Biochemist: The target is a response regulator from Holdemania massiliensis, possibly just one domain of it.
Target sequence: MMIRIMICDDQQQERKQLIRDVQQWCEKRTQPALIEFCENWPDLAEKIKSCKPDILIIANNGVAGLDLVTNALALMHKILWFSDLDFSLQAYRLCLSYFCKKPLTSAKVEYALDRIAEQR
Starting binder, a 63-residue minibinder: NPEVARLEREFKSAVKAGDLTEAKRVGMLLLREVQATGDSDASQKIFDMVKPELDALEEALRQ

In silico complex, binder last:
Amino acid sequence: MMIRIMICDDQQQERKQLIRDVQQWCEKRTQPALIEFCENWPDLAEKIKSCKPDILIIANNGVAGLDLVTNALALMHKILWFSDLDFSLQAYRLCLSYFCKKPLTSAKVEYALDRIAEQR
Amino acid sequence: NPEVARLEREFKSAVKAGDLTEAKRVGMLLLREVQATGDSDASQKIFDMVKPELDALEEALRQ
């Protein structure tokens, strides 16, 4: 069964690495996946309304990331949030599926995907 | 940090007692306290401990 993974990140090099890390996670699990990306809320909102992803990864830094997460939670629930700021309390209050403080590593991305894949 | 340690013990006690309301309250205080230290690695560790425990307790009580 194919799953849809959306990656929202406005930093091009980080986004490319994040896509590669997600691809590796899918390959390890023999999981067919359609991986898409966007950079901002207008594009993300349109893509969610057109075809809701199974997993949404938000990695825009700072308050822009918080705004994206808050807006996206009105439309879906399986959201991974990576931030350069310590938003652990905010993620907790939002009942977010998972939050991780940057810097990103392949291990952190793999762990986050494992955590969200185990949730209902 | 002695306050973080105290709150962590209270959190684990609330989870063991099956008291979701208390576990949520203490979990929030614990995250707030550790976040105030500025140690983001510690914040992440606490989040990784608290979140799964609350999710499991909430699911168990829902059934």
Nothing here was measured in a lab: the structures come from a prediction model, and each effect is called from that model's own score for the interface. The first mutation is D to F at position 48, in the binder's third helix. D48 hydrogen-bonds to the target's Y98 and rests against it. Better, worse or a tie with the template?

Structural biologist: Worse, and by a wide margin, in the prediction. The model no longer settles on a clear placement for the binder, so F48 has no contacts worth reading. A likely reason is that phenylalanine has no polar group to replace the aspartate's hydrogen bond to Y98. The starting design remains the template.

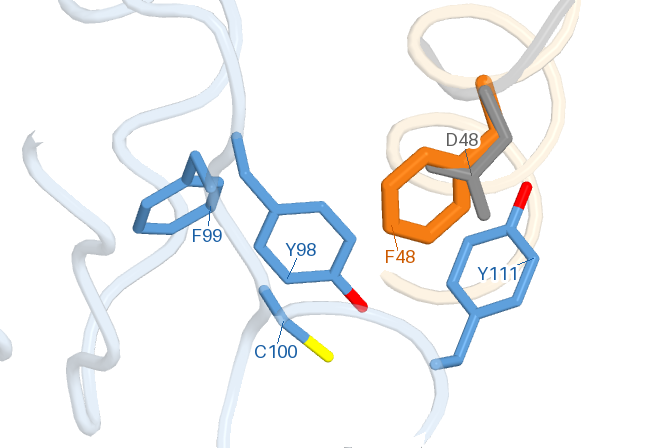
D48F in close-up, with the old side chain gray, the new one orange and the target's Y98, F99, C100 and Y111 blue. The close-ups each come from a single predicted structure, whose polar contacts are dashed; only those that persist from model to model count as bonds in the text.

Biochemist: The next design carries two mutations, V to I at position 4 and M to Y at position 28. V4, in helix 1, has no steady contact with the target. M28, in helix 2, lies against the target's Y92. I need something at least as good as the template. Does this clear the bar?

Structural biologist: No, it is predicted to fall far short. Again there is no trustworthy pose. Tyrosine is bulkier than methionine and may not fit beside Y92, but the two mutations came together, so the blame can't be assigned. The template stays.

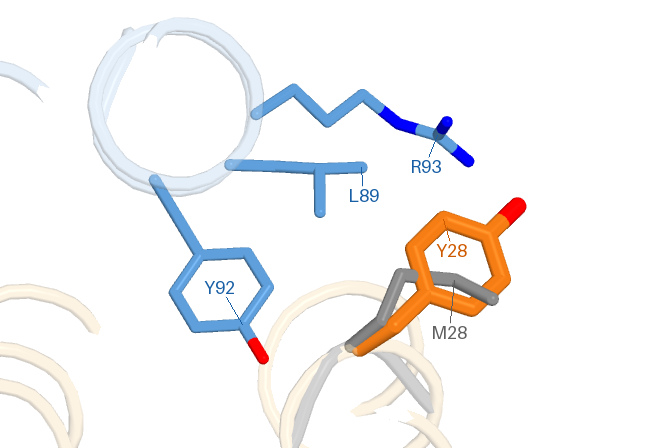
M28Y, with the variant laid onto the earlier design's pose, near the target's L89, Y92 and R93.

Biochemist: Now three at once: R to M at position 32, V to T at position 50 and R to H at position 62. R32, in helix 2, lies along the target's L89 but has a like charge nearby in the target's R93. V50, in helix 3, touches the target's Y92. R62, near the binder's end, sits close to another like charge, the target's R120. True or false: this changes binding very little?

Structural biologist: False; binding is predicted to deteriorate badly. Easing two like-charge pairs doesn't rescue the design, and the model can't place it reliably. One possible factor is threonine's polarity, a poorer match than valine for the ring of Y92, but nothing separates the three changes. The template is unchanged.

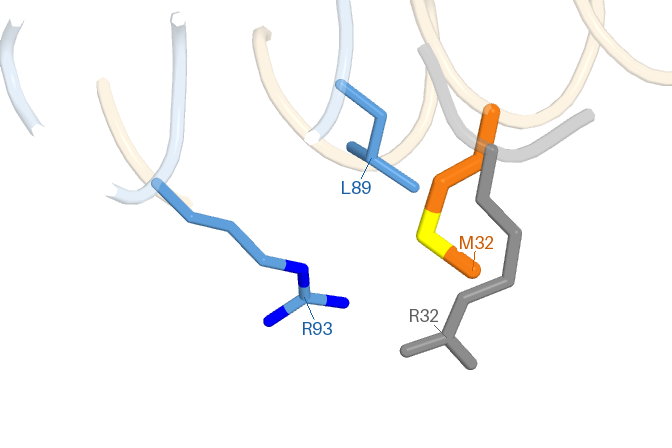
R32M in close-up, with the target's L89 and R93.

Biochemist: From the same template, take F to Y at position 47 with D to E at position 55, both in helix 3. F47 is buried among the target's S88, A91, Y92, Y98 and F99. D55 makes only slight contact with the target's Q119. Worth it?

Structural biologist: Probably, yes; a gain in binding is predicted. Y47 keeps all of F47's neighbors and adds a hydrogen bond to the backbone of the target's F99. E55 forms a salt bridge with the target's R115 and a hydrogen bond to Q119. Both changes add polar contacts, which plausibly helps, though their shares can't be split. This pair becomes the new template.

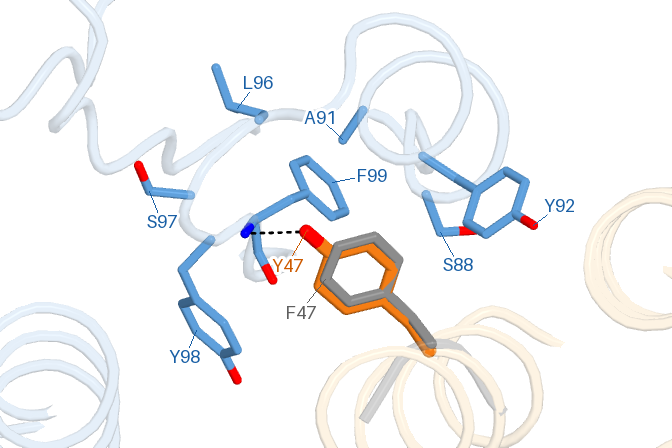
F47Y in close-up, with the target's S88, A91, Y92, L96, S97, Y98 and F99.

Biochemist: On that template, V50 still touches the target's Y92. The mutation is V to L at position 50, alone. Does the binder hold the target more tightly or more loosely?

Structural biologist: Much more loosely, the model expects. It finds no dependable pose for L50. Leucine is as greasy as valine but larger, so tight space near Y92 is a reasonable suspicion, not something the contacts prove. The template stands.

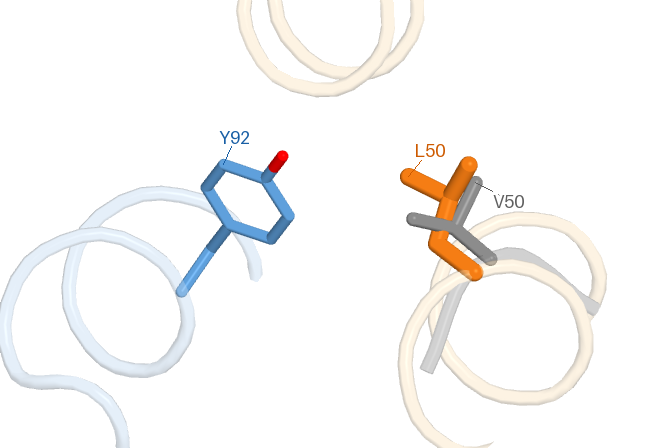
V50L in close-up, with the target's Y92.

Biochemist: P to A at position 52, also alone. P52 is in helix 3 and rests on the target's R115. How does this compare with the template?

Structural biologist: It probably underperforms, by a plain margin rather than a drastic one. A52 has no steady contact with the target, and the whole binder is modelled in a different position. Alanine's smaller side chain offers less surface to R115, but that alone doesn't explain such a shift. The template is kept.

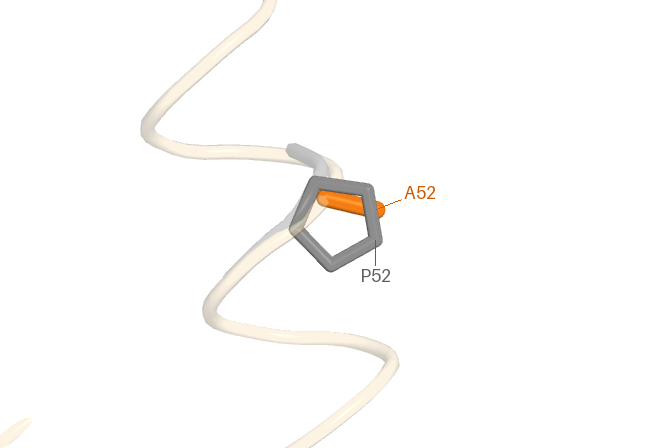
P52A, with the old binder laid onto the new pose; no target residue is close enough to be drawn.

Biochemist: Q to R at position 44. The glutamine, in helix 3, hydrogen-bonds to the target's Y98 and to the backbone of F99 and K101, and it also touches C100. Better, worse or a tie?

Structural biologist: Worse, and heavily so, by prediction. The binder moves to another part of the target, where R44 forms a salt bridge with the target's E36 but sits near a like charge, R4. Arginine is larger and charged, so it probably can't take glutamine's place along that strand. The template doesn't change.

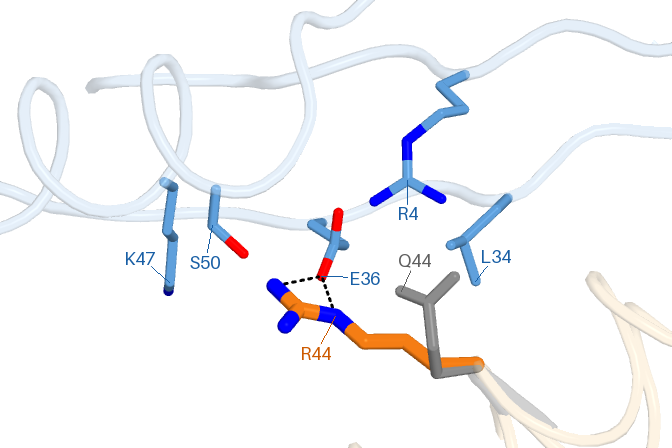
Q44R, with the old binder laid onto the new pose, near the target's R4, L34, E36, K47 and S50.

Biochemist: Three mutations this time: G to S at position 27, Y to L at position 47 and E to Y at position 55. G27, in helix 2, only grazes the target's Y92. Y47 has its aromatic neighbors and the hydrogen bond to F99's backbone, and E55 has its salt bridge to the target's R115 and hydrogen bond to Q119. Does this match the template?

Structural biologist: No, it is predicted to fall well short, with no pose to rely on. Leucine has neither the ring nor the hydroxyl of Y47, and tyrosine can't supply E55's negative charge. Either loss could matter, and so could the serine; the design doesn't isolate them. The template holds.

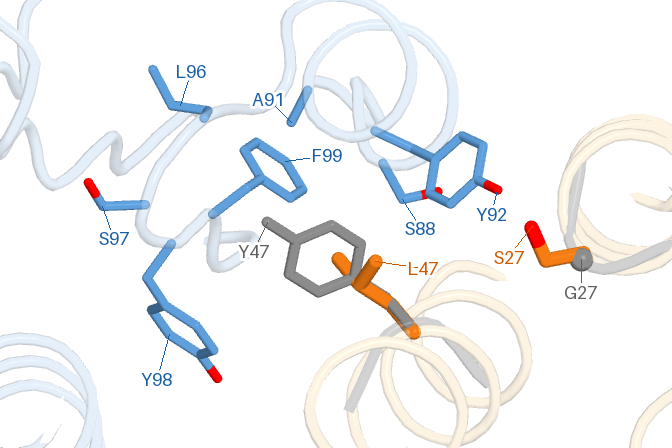
Y47L and G27S, with the variant laid onto the earlier design's pose, near the target's S88, A91, Y92, L96, S97, Y98 and F99.

Biochemist: A single mutation, K to M at position 51 in helix 3. K51 hydrogen-bonds to the backbone of the target's L96. True or false: binding hardly changes?

Structural biologist: False; binding is predicted to improve by a large margin. M51 gives up that hydrogen bond and instead lies against the target's Y92, while Y47 loses its own contact with Y92. An uncharged, greasy side chain probably suits that aromatic ring better than lysine does. K51M joins the template.

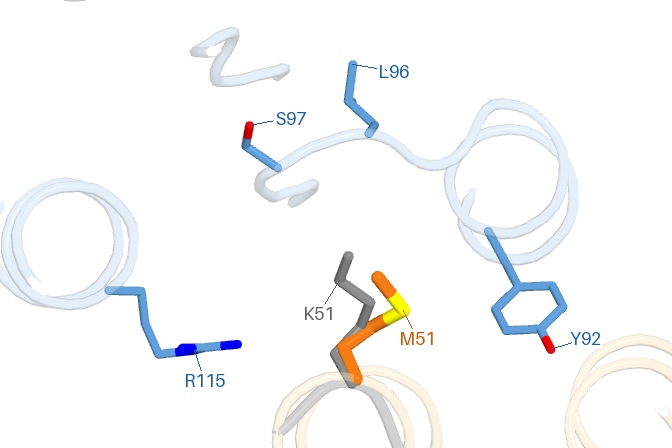
K51M in close-up, with the target's Y92, L96, S97 and R115.

Biochemist: Now Q to N at position 44, D to M at position 48 and L to A at position 54, all in helix 3. Q44 hydrogen-bonds to the backbone of the target's F99 and K101 and touches C100, D48 hydrogen-bonds to Y98, and L54 lies against Y92. Is it worth it?

Structural biologist: Probably not; binding is predicted to fall sharply. N44 keeps only C100. M48 touches the target's Y98 and Y111 without a hydrogen bond, and A54 still reaches Y92. Binder residues M28 and L31 gain contacts with the target's helix, but Y47 loses its hydrogen bond to F99's backbone and Q35 its bond to Q90. The lost hydrogen bonds are the likeliest cause, though no one mutation can be singled out. The template is retained.

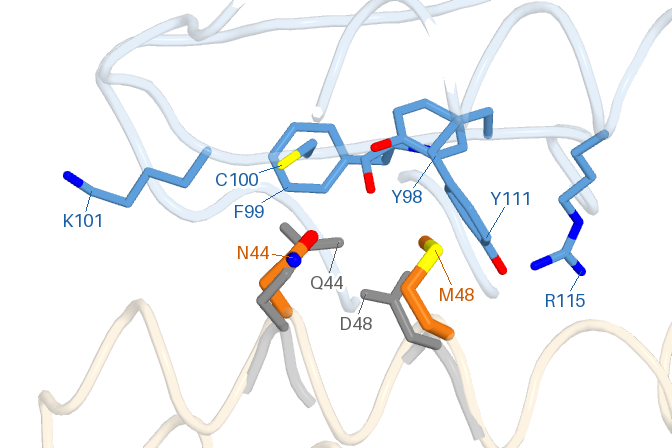
Q44N and D48M in close-up, with the target's Y98, F99, C100, K101, Y111 and R115.

Biochemist: Y to F at position 47 with E to A at position 55. Y47 sits among the target's S88, A91, Y98 and F99 and hydrogen-bonds to F99's backbone. E55 pairs with R115 and touches Q119. Tighter or looser than the template?

Structural biologist: Far looser, according to the model. F47 stays near S88, A91 and F99 but can't make the hydrogen bond, and A55 has no steady target contact. D48 also loses its contacts with Y98. Removing a hydroxyl and a negative charge together fits the drop, without showing which counts more. The template remains.

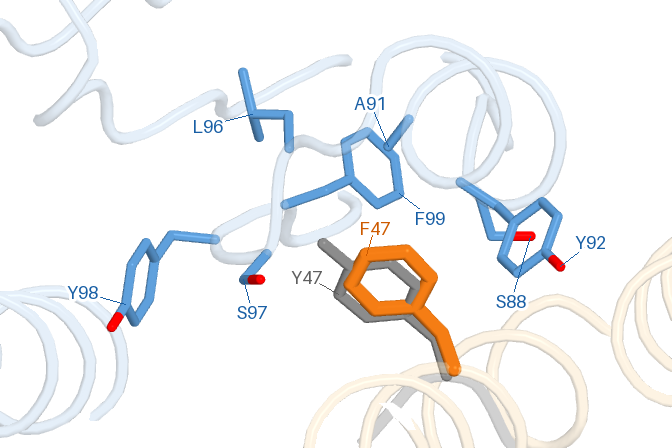
Y47F in close-up, with the target's S88, A91, Y92, L96, S97, Y98 and F99.

Biochemist: Three more: M to A at position 28, I to V at position 46 and P to A at position 52. M28 touches the target's Y92, I46 has no steady target contact, and P52 rests on R115. How does the design compare?

Structural biologist: It probably outperforms the template, by a plain margin. A28 still touches Y92, V46 remains without a steady contact, and A52 only skims R115. Y47 regains Y92, while M51 loses it and S40 loses D86. Less bulk at position 28 may let Y47 approach Y92, but the contacts don't settle it, and the credit belongs to the trio. All three are carried forward.

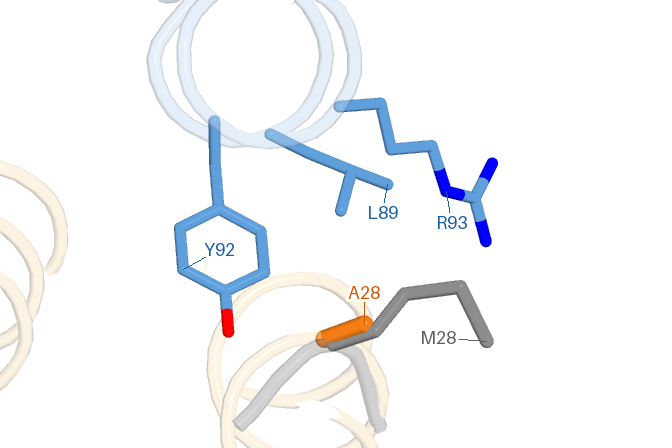
M28A in close-up, with the target's L89, Y92 and R93.

Biochemist: L to V at position 31 with Q to G at position 44. L31, in helix 2, lies against the target's Y92, and Q44 still has its hydrogen bonds to the backbone of F99 and K101. Better, worse or a tie?

Structural biologist: Worse, by a large predicted margin, and the model offers no firm pose. Glycine has no side chain with which to hydrogen-bond, a probable cause, though the smaller valine may contribute. The template is as before.

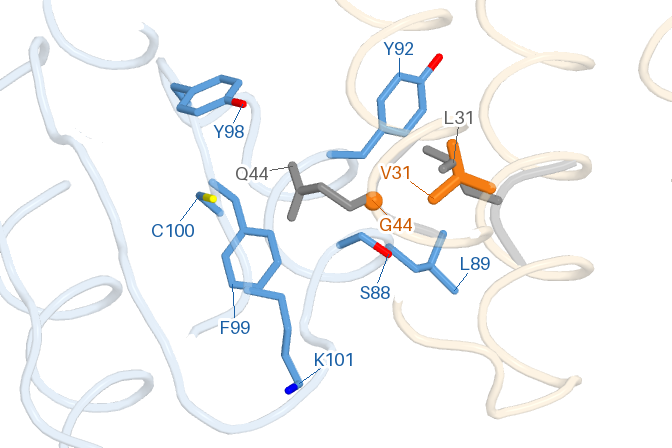
Q44G and L31V, with the variant laid onto the earlier design's pose, near the target's S88, L89, Y92, Y98, F99, C100 and K101.

Biochemist: R to Y at position 62, alone. R62 has only the like charge of the target's R120 nearby. Is it at least as good as the template?

Structural biologist: Yes, it is predicted to match it. Y62 makes no steady contact with the target. The arginine made no favorable contact either, so there was probably little to lose. With no gain, the template keeps R62.

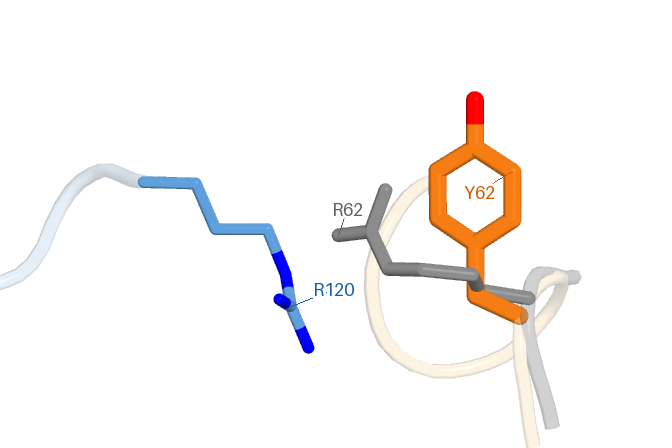
R62Y in close-up, with the target's R120.

Biochemist: S to A at position 40, at the start of helix 3, where the serine touches the target's K101. True or false: this changes little?

Structural biologist: True, by prediction. A40 touches K101 just as S40 did, and the serine had no hydrogen bond to the target to give up. The template keeps S40.

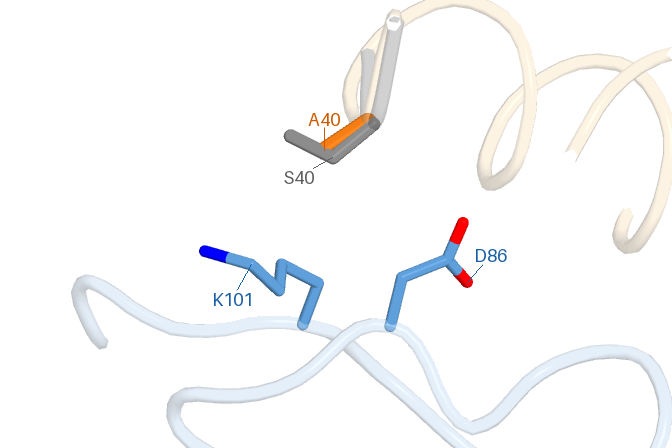
S40A in close-up, with the target's D86 and K101.

Biochemist: K to V at position 24, R to W at position 32 and Q to M at position 44. K24 hydrogen-bonds to the target's Y92 through its own backbone, R32 lies along L89 close to R93, and Q44 bonds to the strand's backbone. Worth it?

Structural biologist: Probably not; a steep loss of binding is predicted, again without a settled pose. Methionine can't replace glutamine's hydrogen bonds, which may be part of it, but the valine and the bulky tryptophan are just as open to blame. The template stays put.

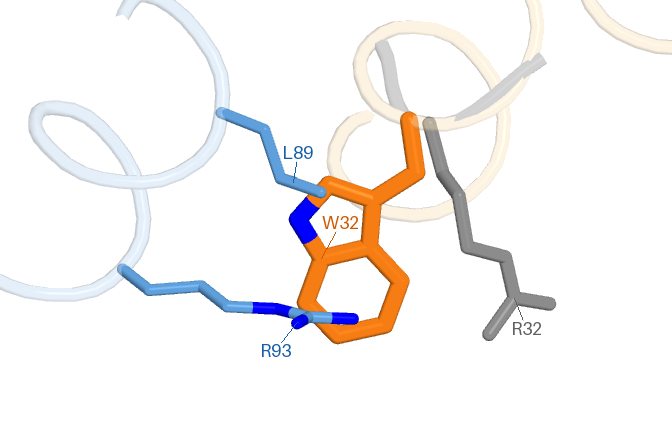
R32W, with the variant laid onto the earlier design's pose, near the target's L89 and R93.

Biochemist: M to A at position 51 with R to L at position 62. M51 makes light contact with the target's Y92, L96, S97 and R115, and R62 is still near R120. Tighter or looser?

Structural biologist: Much looser, the model predicts. The binder shifts to a different pose, in which A51 touches the target's M2 and L62 has no steady contact. Alanine is far shorter than methionine, so losing M51's reach is a plausible cause, but R62L was never tried alone. The template is not replaced.

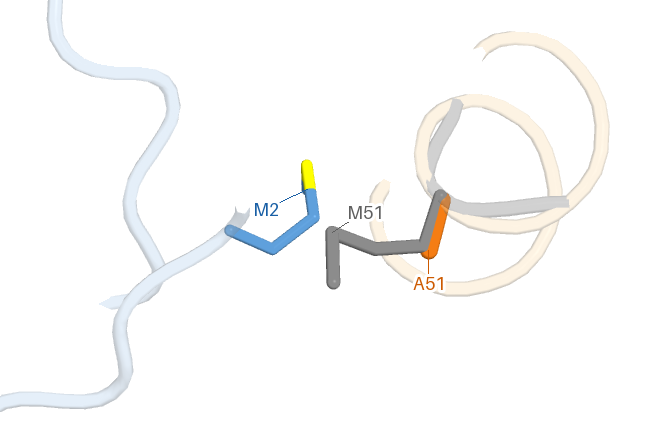
M51A, with the old binder laid onto the new pose, near the target's M2.

Biochemist: So which design ends up best?

Structural biologist: The one carrying F47Y, D55E, K51M, M28A, I46V and P52A. It is predicted to bind far better than the starting design, with a confident modelled interface.
Final binder sequence: NPEVARLEREFKSAVKAGDLTEAKRVGALLLREVQATGDSDASQKVYDMVMAELEALEEALRQ

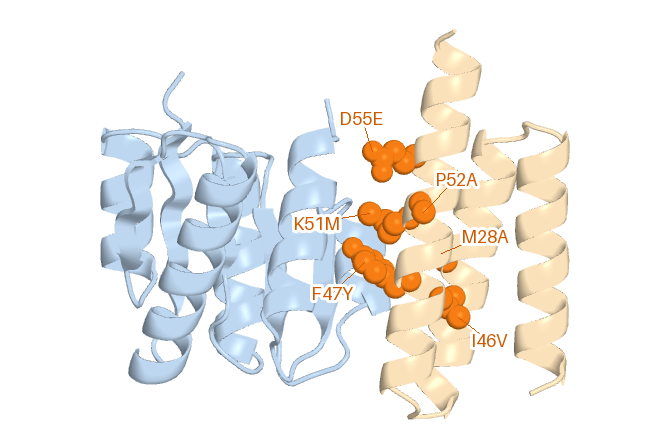
The whole final complex, target pale blue and binder pale orange, with the side chains that differ from the start shown as orange spheres.

Biochemist: What does this target want from a binder?

Structural biologist: The predictions favor a third helix that offers polar side chains to the target's 98–101 strand and greasy ones to Y92. Position 44 wants glutamine, which bonds to the strand's backbone: arginine alone fails badly, and asparagine, glycine and methionine fail in combinations. Position 48 favors aspartate, for Y98; phenylalanine alone is a large loss.

Position 47 seems to want an aromatic ring with a hydroxyl, and position 55 a negative charge long enough to reach R115. Those two always changed together, so their separate weights are unknown. Position 50 wants valine, since leucine alone fails. Position 51 favors methionine over lysine, while alanine fails alongside R62L.

In helix 2, a small residue at position 28 looks better than a bulky aromatic, though both were tried only in company. R32 and L31 are best left alone, on similarly mixed evidence. Position 52 depends on context: alanine hurts by itself, yet belongs to the winning trio. Positions 40 and 62 are tolerant, at least of alanine and tyrosine respectively.

What to avoid, then, is charge or lost hydrogen bonding at position 44, a greasy residue at position 48, and extra bulk at position 50.